# Reading the interface between a nanobody and BOLA1

How does a binder grip a surface where charged and oily side chains lie side by side? This site on chloroplastic BOLA1 from Arabidopsis thaliana, formed mostly by helices and loops, mixes glutamate, lysine and arginine with leucine and methionine. Covering the oily groups is generally favorable, but taking water from their charged neighbors has a cost.

The target sequence is: AMSSVEKTGSDSGAIENRASRMREKLQKELEPVELVIEDVSYQHAGHAGMKGRTDDETHFNVKIVSKGFEGMNLVKRHRLVYHLLREELDTGLHALSIVSKTPSESPSKD

The starting nanobody is: EVQLVESGGGLVQPGGSLTLSCAASGSTISGYSMAWYRQAPGKKRELVAGITRTGFPNYMDSVKGRFTISRDNAKNSVYLQMNSLRAEDTAVYYCTAARGFALLFGRSAYWGQGTLVTVSS

Backbone model:
Amino acid sequence: AMSSVEKTGSDSGAIENRASRMREKLQKELEPVELVIEDVSYQHAGHAGMKGRTDDETHFNVKIVSKGFEGMNLVKRHRLVYHLLREELDTGLHALSIVSKTPSESPSKD
Amino acid sequence: EVQLVESGGGLVQPGGSLTLSCAASGSTISGYSMAWYRQAPGKKRELVAGITRTGFPNYMDSVKGRFTISRDNAKNSVYLQMNSLRAEDTAVYYCTAARGFALLFGRSAYWGQGTLVTVSS
């Protein structure tokens, strides 16, 4: 992956939100070669049980391709991701749909 | 900048138990994911168990239920409790450390010297 050092710290309107916090945590621990985080909360309007009763980032689809999943079955991979994101799950993340792969399971686009 | 020293290896009979310890110095282990690797003669090195900075463990399938990895950040140490040992567990065991969990699977930044475990009747 061509992950250059990103210059993020400017006051250019970067918004600290759940997606950004999730990205930072997953990047640090899993160093994924591919990471897609999609907020799908609007698709669940009226969903009972949502904490906070707002449209704030409660449902996500996440795709992660990482060497960190080597040797793990899908249950273990999902448990690791939930563990890494526990603070978000405790504070409003209601549902998380995960696709987790190793690099060998996800062919390069080259 | 962390130095890792393993101890606790030895000769043990099949079905026996052994506890490996890994003492760290130079930095606290609280900032590191930690793992145990092993290498038997003529075989490639393999990850046995890993543990995140916050305590989430993972095990290779052949040791699950028999081995337990743990960390004690206050003592700056990592342990591997090995129960129900089998001849195929014979290997040199290495403690390793990396700044992110995924790095344990490629190139851990720091390695101990190894401690030999021999399981033989």
């Amino acid at each position: 992956a061509m992950s250059s050092v990103e210059k993020t710290g400017s006051d250019s309107g970067a918004i600290e939100n759940r997606a950004s916090r999730m990205r930072e945590k997953l990047q640090k621990e899993l160093e994924p070669v591919e990471l897609v985080i999609e907020d799908v909360s609007y698709q669940h309007a009226g969903h009972a049980g949502m904490k906070g009763r707002t449209d704030d980032e409660t449902h996500f689809n996440v795709k992660i391709v990482s060497k960190g999943f080597e040797g793990m079955n899908l249950v273990k991979r999902h448990r690791l991701v939930y563990h890494l994101l526990r603070e978000e799950l405790d504070t409003g993340l209601h549902a998380l749909s995960i696709v987790s792969k190793t690099p060998s399971e996800s062919p390069s686009k080259d | 900048e962390v130095q890792l020293v393993e101890s606790g290896g030895g000769l043990v009979q099949p079905g026996g138990s052994l506890t490996l310890s890994c003492a760290a110095s130079g930095s606290t282990i609280s900032g590191y994911s930690m793992a145990w690797y092993r290498q038997a003669p003529g075989k490639k090195r393999e990850l046995v168990a890993g543990i995140t900075r916050t305590g989430f463990p993972n095990y290779m399938d052949s040791v699950k239920g028999r081995f337990t990895i743990s960390r004690d950040n206050a003592k700056n140490s990592v342990y591997l409790q090995m129960n129900s040992l089998r001849a195929e567990d014979t290997a040199v065991y290495y403690c390793t450390a990396a700044r992110g969990f995924a790095l344990l699977f490629g190139r851990s930044a720091y390695w101990g010297q190894g401690t030999l475990v021999t399981v033989s009747s």

All structures and binding effects here are computed predictions, and none is measured in a laboratory. Residues are numbered sequentially along each chain, without an antibody scheme. Each mutant is made from and compared with the reference, the best design so far, and every substitution is in the binder.

## F to Y at position 56

In CDR2, F56 rests against target helix residues R79, L80 and H83. What happens when its ring gains a hydroxyl?

Prediction: The mutant is a far poorer predicted binder, with no reliable bound arrangement. The site may lack room or a partner for the hydroxyl.

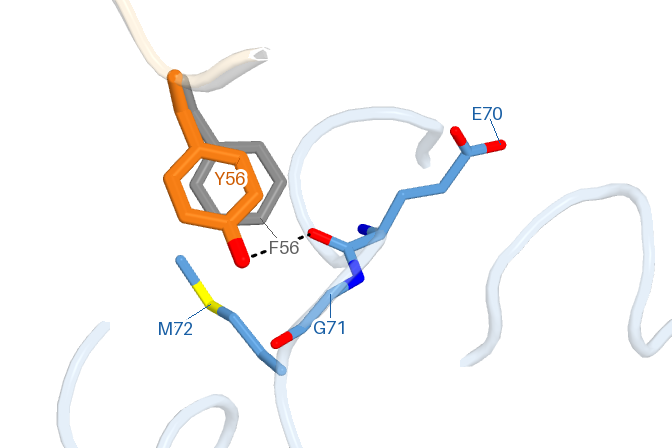
F to Y at position 56, with the old binder overlaid on the new pose: old side chain gray, new one orange, and target E70, G71 and M72 blue. In every panel, a dashed line is a polar contact in that particular model; a bond that most other predictions lack is treated as absent in the text.

## F to H at position 56

How does histidine compare with F56 against the same target trio, R79, L80 and H83?

Prediction: The modelled interface deteriorates sharply, and the binder's placement becomes uncertain. Both replacements are more polar than phenylalanine, suggesting that this patch prefers a nonpolar ring.

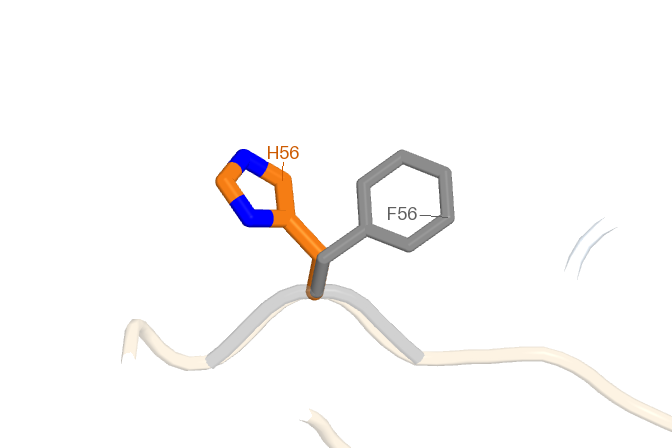
F to H at position 56, with the old binder overlaid on the new pose.

## L to G at position 103

L103 in CDR3 lies against target E31. What follows from removing its side chain?

Prediction: This is a better predicted binder and becomes the reference. G103 only grazes E31. Glycine may spare that charge an oily neighbor, or let the loop bend more comfortably.

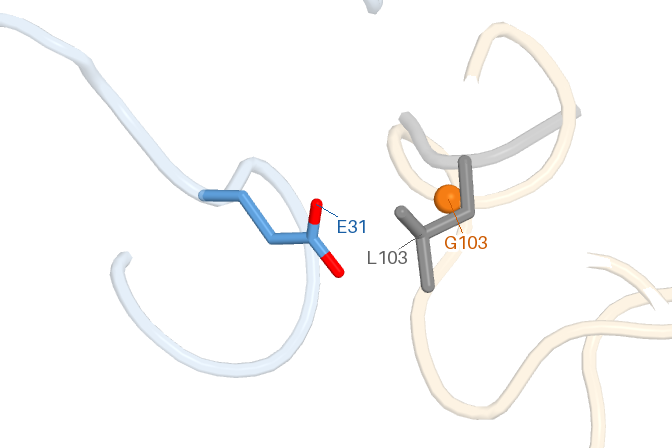
L to G at position 103, beside target E31.

## P to W at position 57

P57 in CDR2 has no lasting contact with the target. What does a large ring do here?

Prediction: Predicted binding is essentially unchanged, so proline stays. W57 just brushes target K76, binder N58 gains a hydrogen bond to that lysine, and binder R53 is no longer close to target K28. The ring probably buries too little surface to matter.

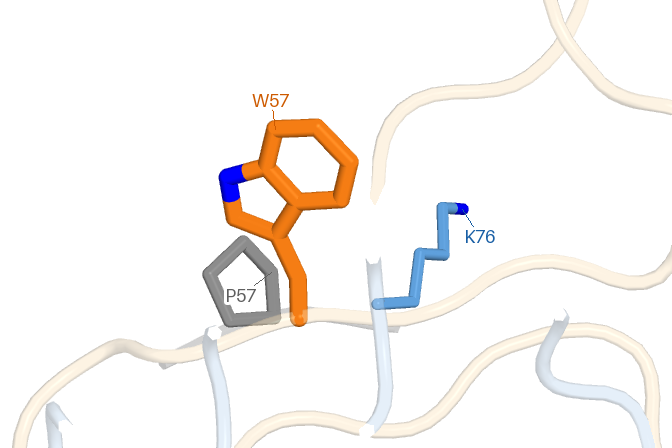
P to W at position 57, beside target K76.

## F to S at position 105

In the reference, F105 of CDR3 covers target K67, G68 and E70. How does a small polar residue fare in its place?

Prediction: Serine is predicted to impair binding. It makes no persistent contact, and a new hydrogen bond from binder T54 to target R86 does not compensate. The ring's broad face seems useful even among charged residues.

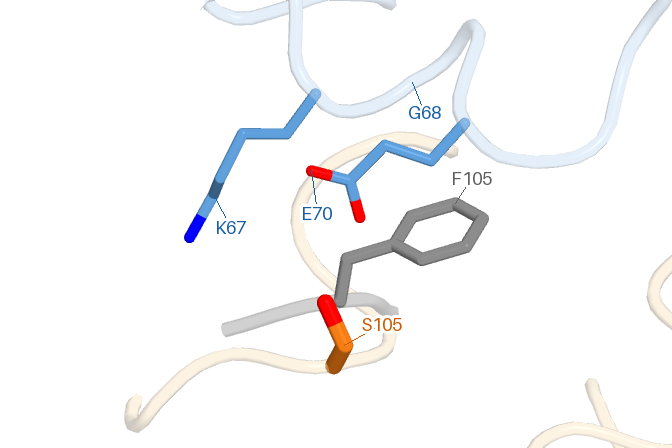
F to S at position 105, with target K67, G68 and E70.

## A to R at position 102

A102 in CDR3 forms a backbone-to-backbone hydrogen bond with target E29 and touches target L30 and E31. What does arginine do beside these glutamates?

Prediction: The modelled interface deteriorates greatly, leaving no dependable pose. A long side chain may be hard to accommodate where the backbones meet.

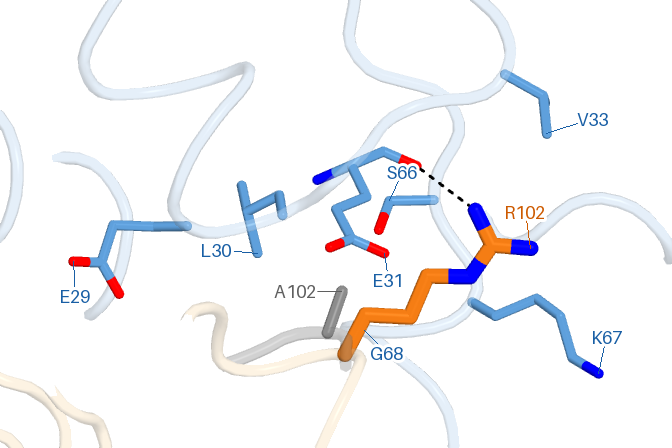
A to R at position 102, with target residues including E29, L30, E31 and K67.

## F to R at position 105

F105 contacts target K67, G68 and E70, a patch bearing both charges. How does it receive arginine?

Prediction: The mutant is a much poorer predicted binder and cannot be placed with confidence. Together with serine, this suggests that the patch favors a hydrophobic face over a polar side chain.

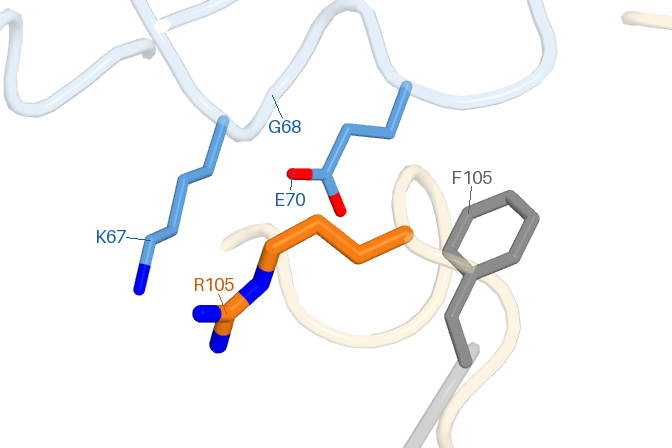
F to R at position 105, with target K67, G68 and E70 and the old binder overlaid on the new pose.

## G to Y at position 100

G100 in CDR3 only skims target K28 and E29. What if it carries an aromatic side chain?

Prediction: The substitution is predicted to impair binding. Y100 presses against both residues, binder N58 hydrogen-bonds to target K76, and binder R53 leaves the vicinity of K28. However, binder F101 loses its backbone-to-backbone bond with E29, and binder F105 loses contact with target K67. The added bulk probably displaces the loop.

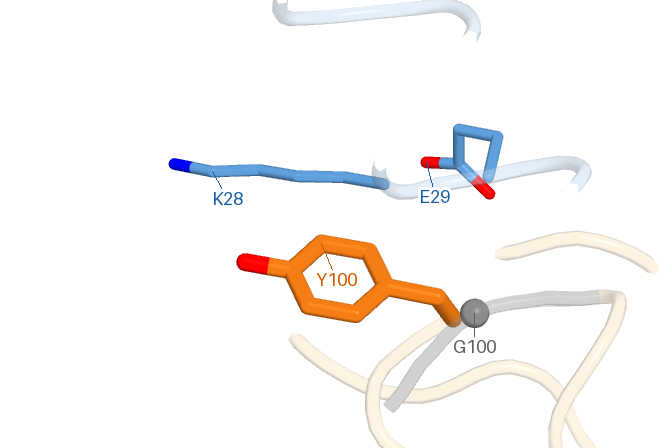
G to Y at position 100, with target K28 and E29.

## F to W at position 101

F101 in CDR3 hydrogen-bonds through its backbone to target E29, and sits against target G68, M72 and L80. How does a larger ring fare?

Prediction: The modelled interface improves, and W101 joins G103 in the reference. Tryptophan keeps those contacts and adds a hydrogen bond to the backbone of G68, while binder R53 settles against target K28. The likely advantage is the indole NH, a donor that phenylalanine lacks.

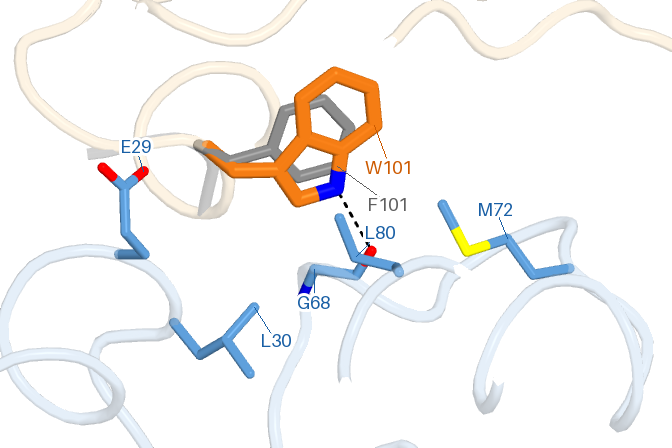
F to W at position 101, with target E29, L30, G68, M72 and L80.

## A to R at position 102, beside W101

A102 retains its backbone bond to target E29 and now touches target L30, E31 and K67. What does arginine do in this setting?

Prediction: It again gives a poorer predicted binder, though the drop is less severe. R102 preserves alanine's contacts, and binder F105 gains a backbone hydrogen bond to K67, so the contacts do not explain the loss. Crowding or repulsion from K67 may contribute.

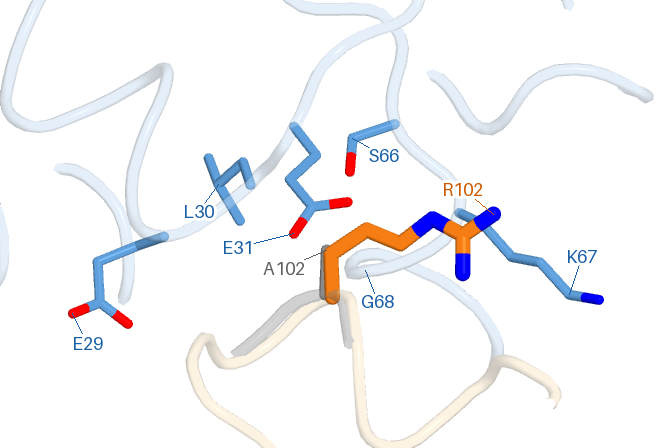
A to R at position 102, with target E29, L30, E31, S66, K67 and G68.

## Y to F at position 59

Y59 in CDR2 makes a backbone hydrogen bond to target K76. Does its hydroxyl matter?

Prediction: The modelled interface is about as good as before, and tyrosine stays. F59 keeps the bond, which needs no hydroxyl, plausibly explaining the tolerance. Binder T52 gains a hydrogen bond to target H83, while binder R53 parts from target K28.

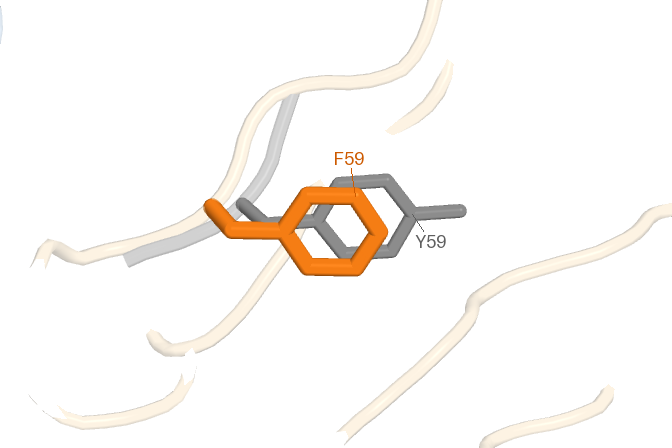
Y to F at position 59 of the binder.

## T to F at position 52

T52 in CDR2 lightly touches target L80 and H83. What comes of placing a hydrophobic ring here?

Prediction: The modelled interface deteriorates. F52 meets target L80 and L84, but binder F56 loses its packing against target R79 and L80, as does binder R53 against target K28. The new ring appears to compete with F56 for space.

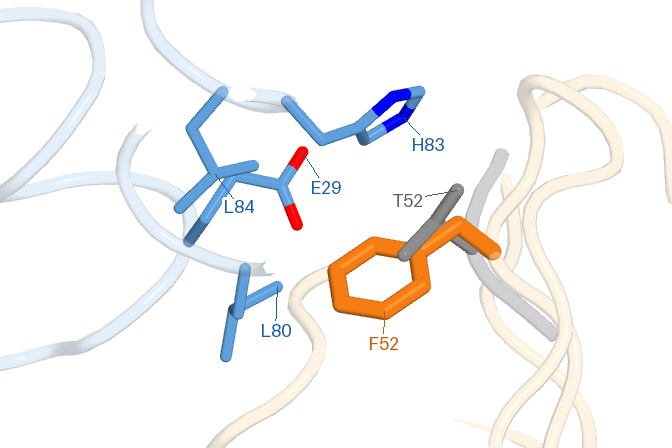
T to F at position 52, with target E29, L80, H83 and L84.

## M to V at position 34

M34 in CDR1 makes no sustained target contact. Does a shorter, branched residue change anything?

Prediction: Predicted binding stays about level, and the reference is retained. V34 also stays off the target, which probably accounts for the indifference.

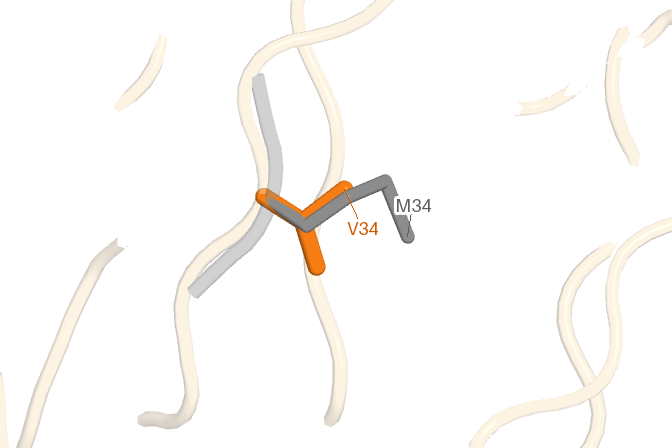
M to V at position 34 of the binder.

## A to K at position 102

A102 still bonds to the backbone of target E29 and lies against target L30, E31 and K67. How does lysine compare?

Prediction: Lysine is predicted to impair binding severely, and no trustworthy pose emerges. With both arginine mutants, this suggests that long, positive side chains fit poorly here despite the nearby glutamates.

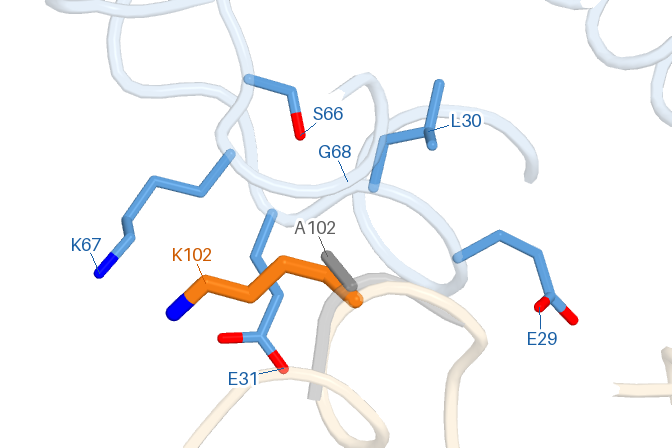
A to K at position 102, with target residues including E29, L30, E31 and K67.

## R to Y at position 53

R53 in CDR2 forms a salt bridge with target E29 but also lies against the like-charged target K28. What is the balance when a neutral ring replaces it?

Prediction: The result is a far poorer predicted binder with no well-defined placement. The salt bridge is probably worth more than any repulsion from K28 costs.

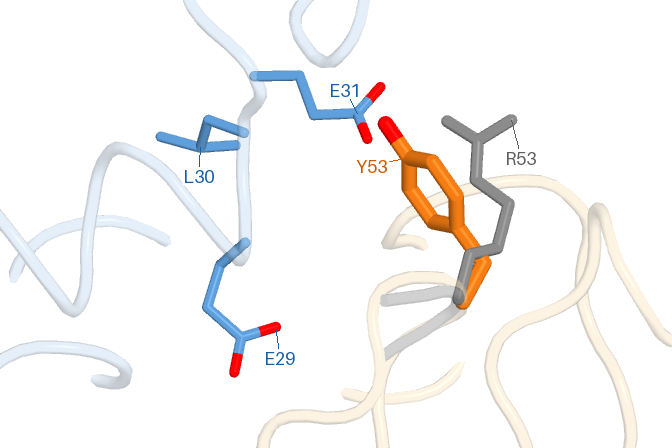
R to Y at position 53, with target E29, L30 and E31 and the old binder overlaid on the new pose.

## N to V at position 58

N58 in CDR2 leans on target loop residue M72. What happens when its amide gives way to a branched hydrocarbon?

Prediction: Valine is predicted to improve binding and enters the reference. V58 keeps the M72 contact, binder W101 trades M72 for target L30, and binder R53 stops packing against target K28. A nonpolar partner likely suits methionine better, although the shift around W101 may also help.

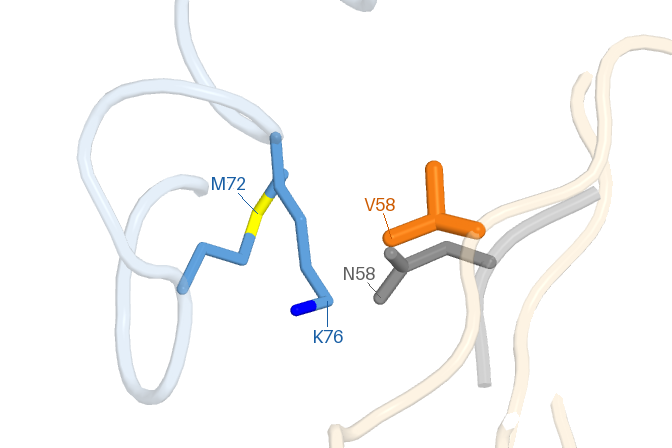
N to V at position 58, with target M72 and K76.

## What BOLA1 asks of a binder

The best design of the series combines L to G at position 103, F to W at position 101 and N to V at position 58. It is a far better predicted binder than the start, with a confidently modelled interface.

Its sequence is: EVQLVESGGGLVQPGGSLTLSCAASGSTISGYSMAWYRQAPGKKRELVAGITRTGFPVYMDSVKGRFTISRDNAKNSVYLQMNSLRAEDTAVYYCTAARGWAGLFGRSAYWGQGTLVTVSS

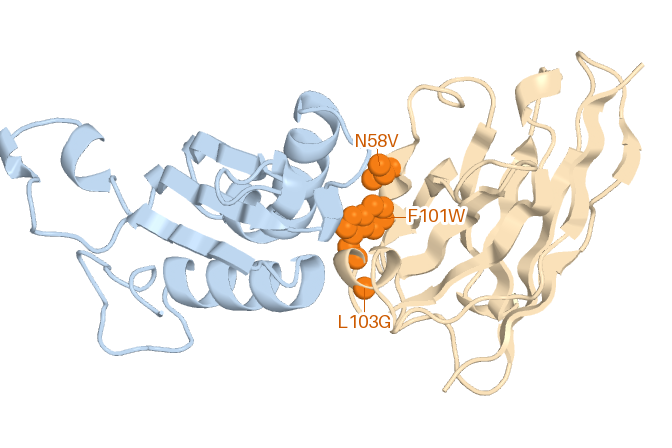
The whole final complex, with the target pale blue, the binder pale orange and side chains that differ from the start as orange spheres.

In CDR3, the predictions favor a loop whose backbone bonds to target E29 through positions 101 and 102. Tryptophan at 101 packs against target L30, G68 and L80 and hydrogen-bonds to G68, while phenylalanine at 105 covers target K67, G68 and E70. Around these rings, small residues do best among those tried: glycine at 100 and 103, and alanine at 102.

In CDR2, they favor arginine at 53 for target E29, phenylalanine at 56 for target R79, L80 and H83, and nonpolar valine at 58 for target M72. The final model also has binder T54 hydrogen-bonding to target H83, framework M60 touching target G71, and framework D61 forming a salt bridge with target K76, though no mutant tests these positions.

The predictions argue against polar replacements for the rings at 56 and 105, long positive side chains at 102, and giving up the salt bridge at 53. They also disfavor large rings at 52 and 100, where new contacts come at the expense of those that neighboring residues already make.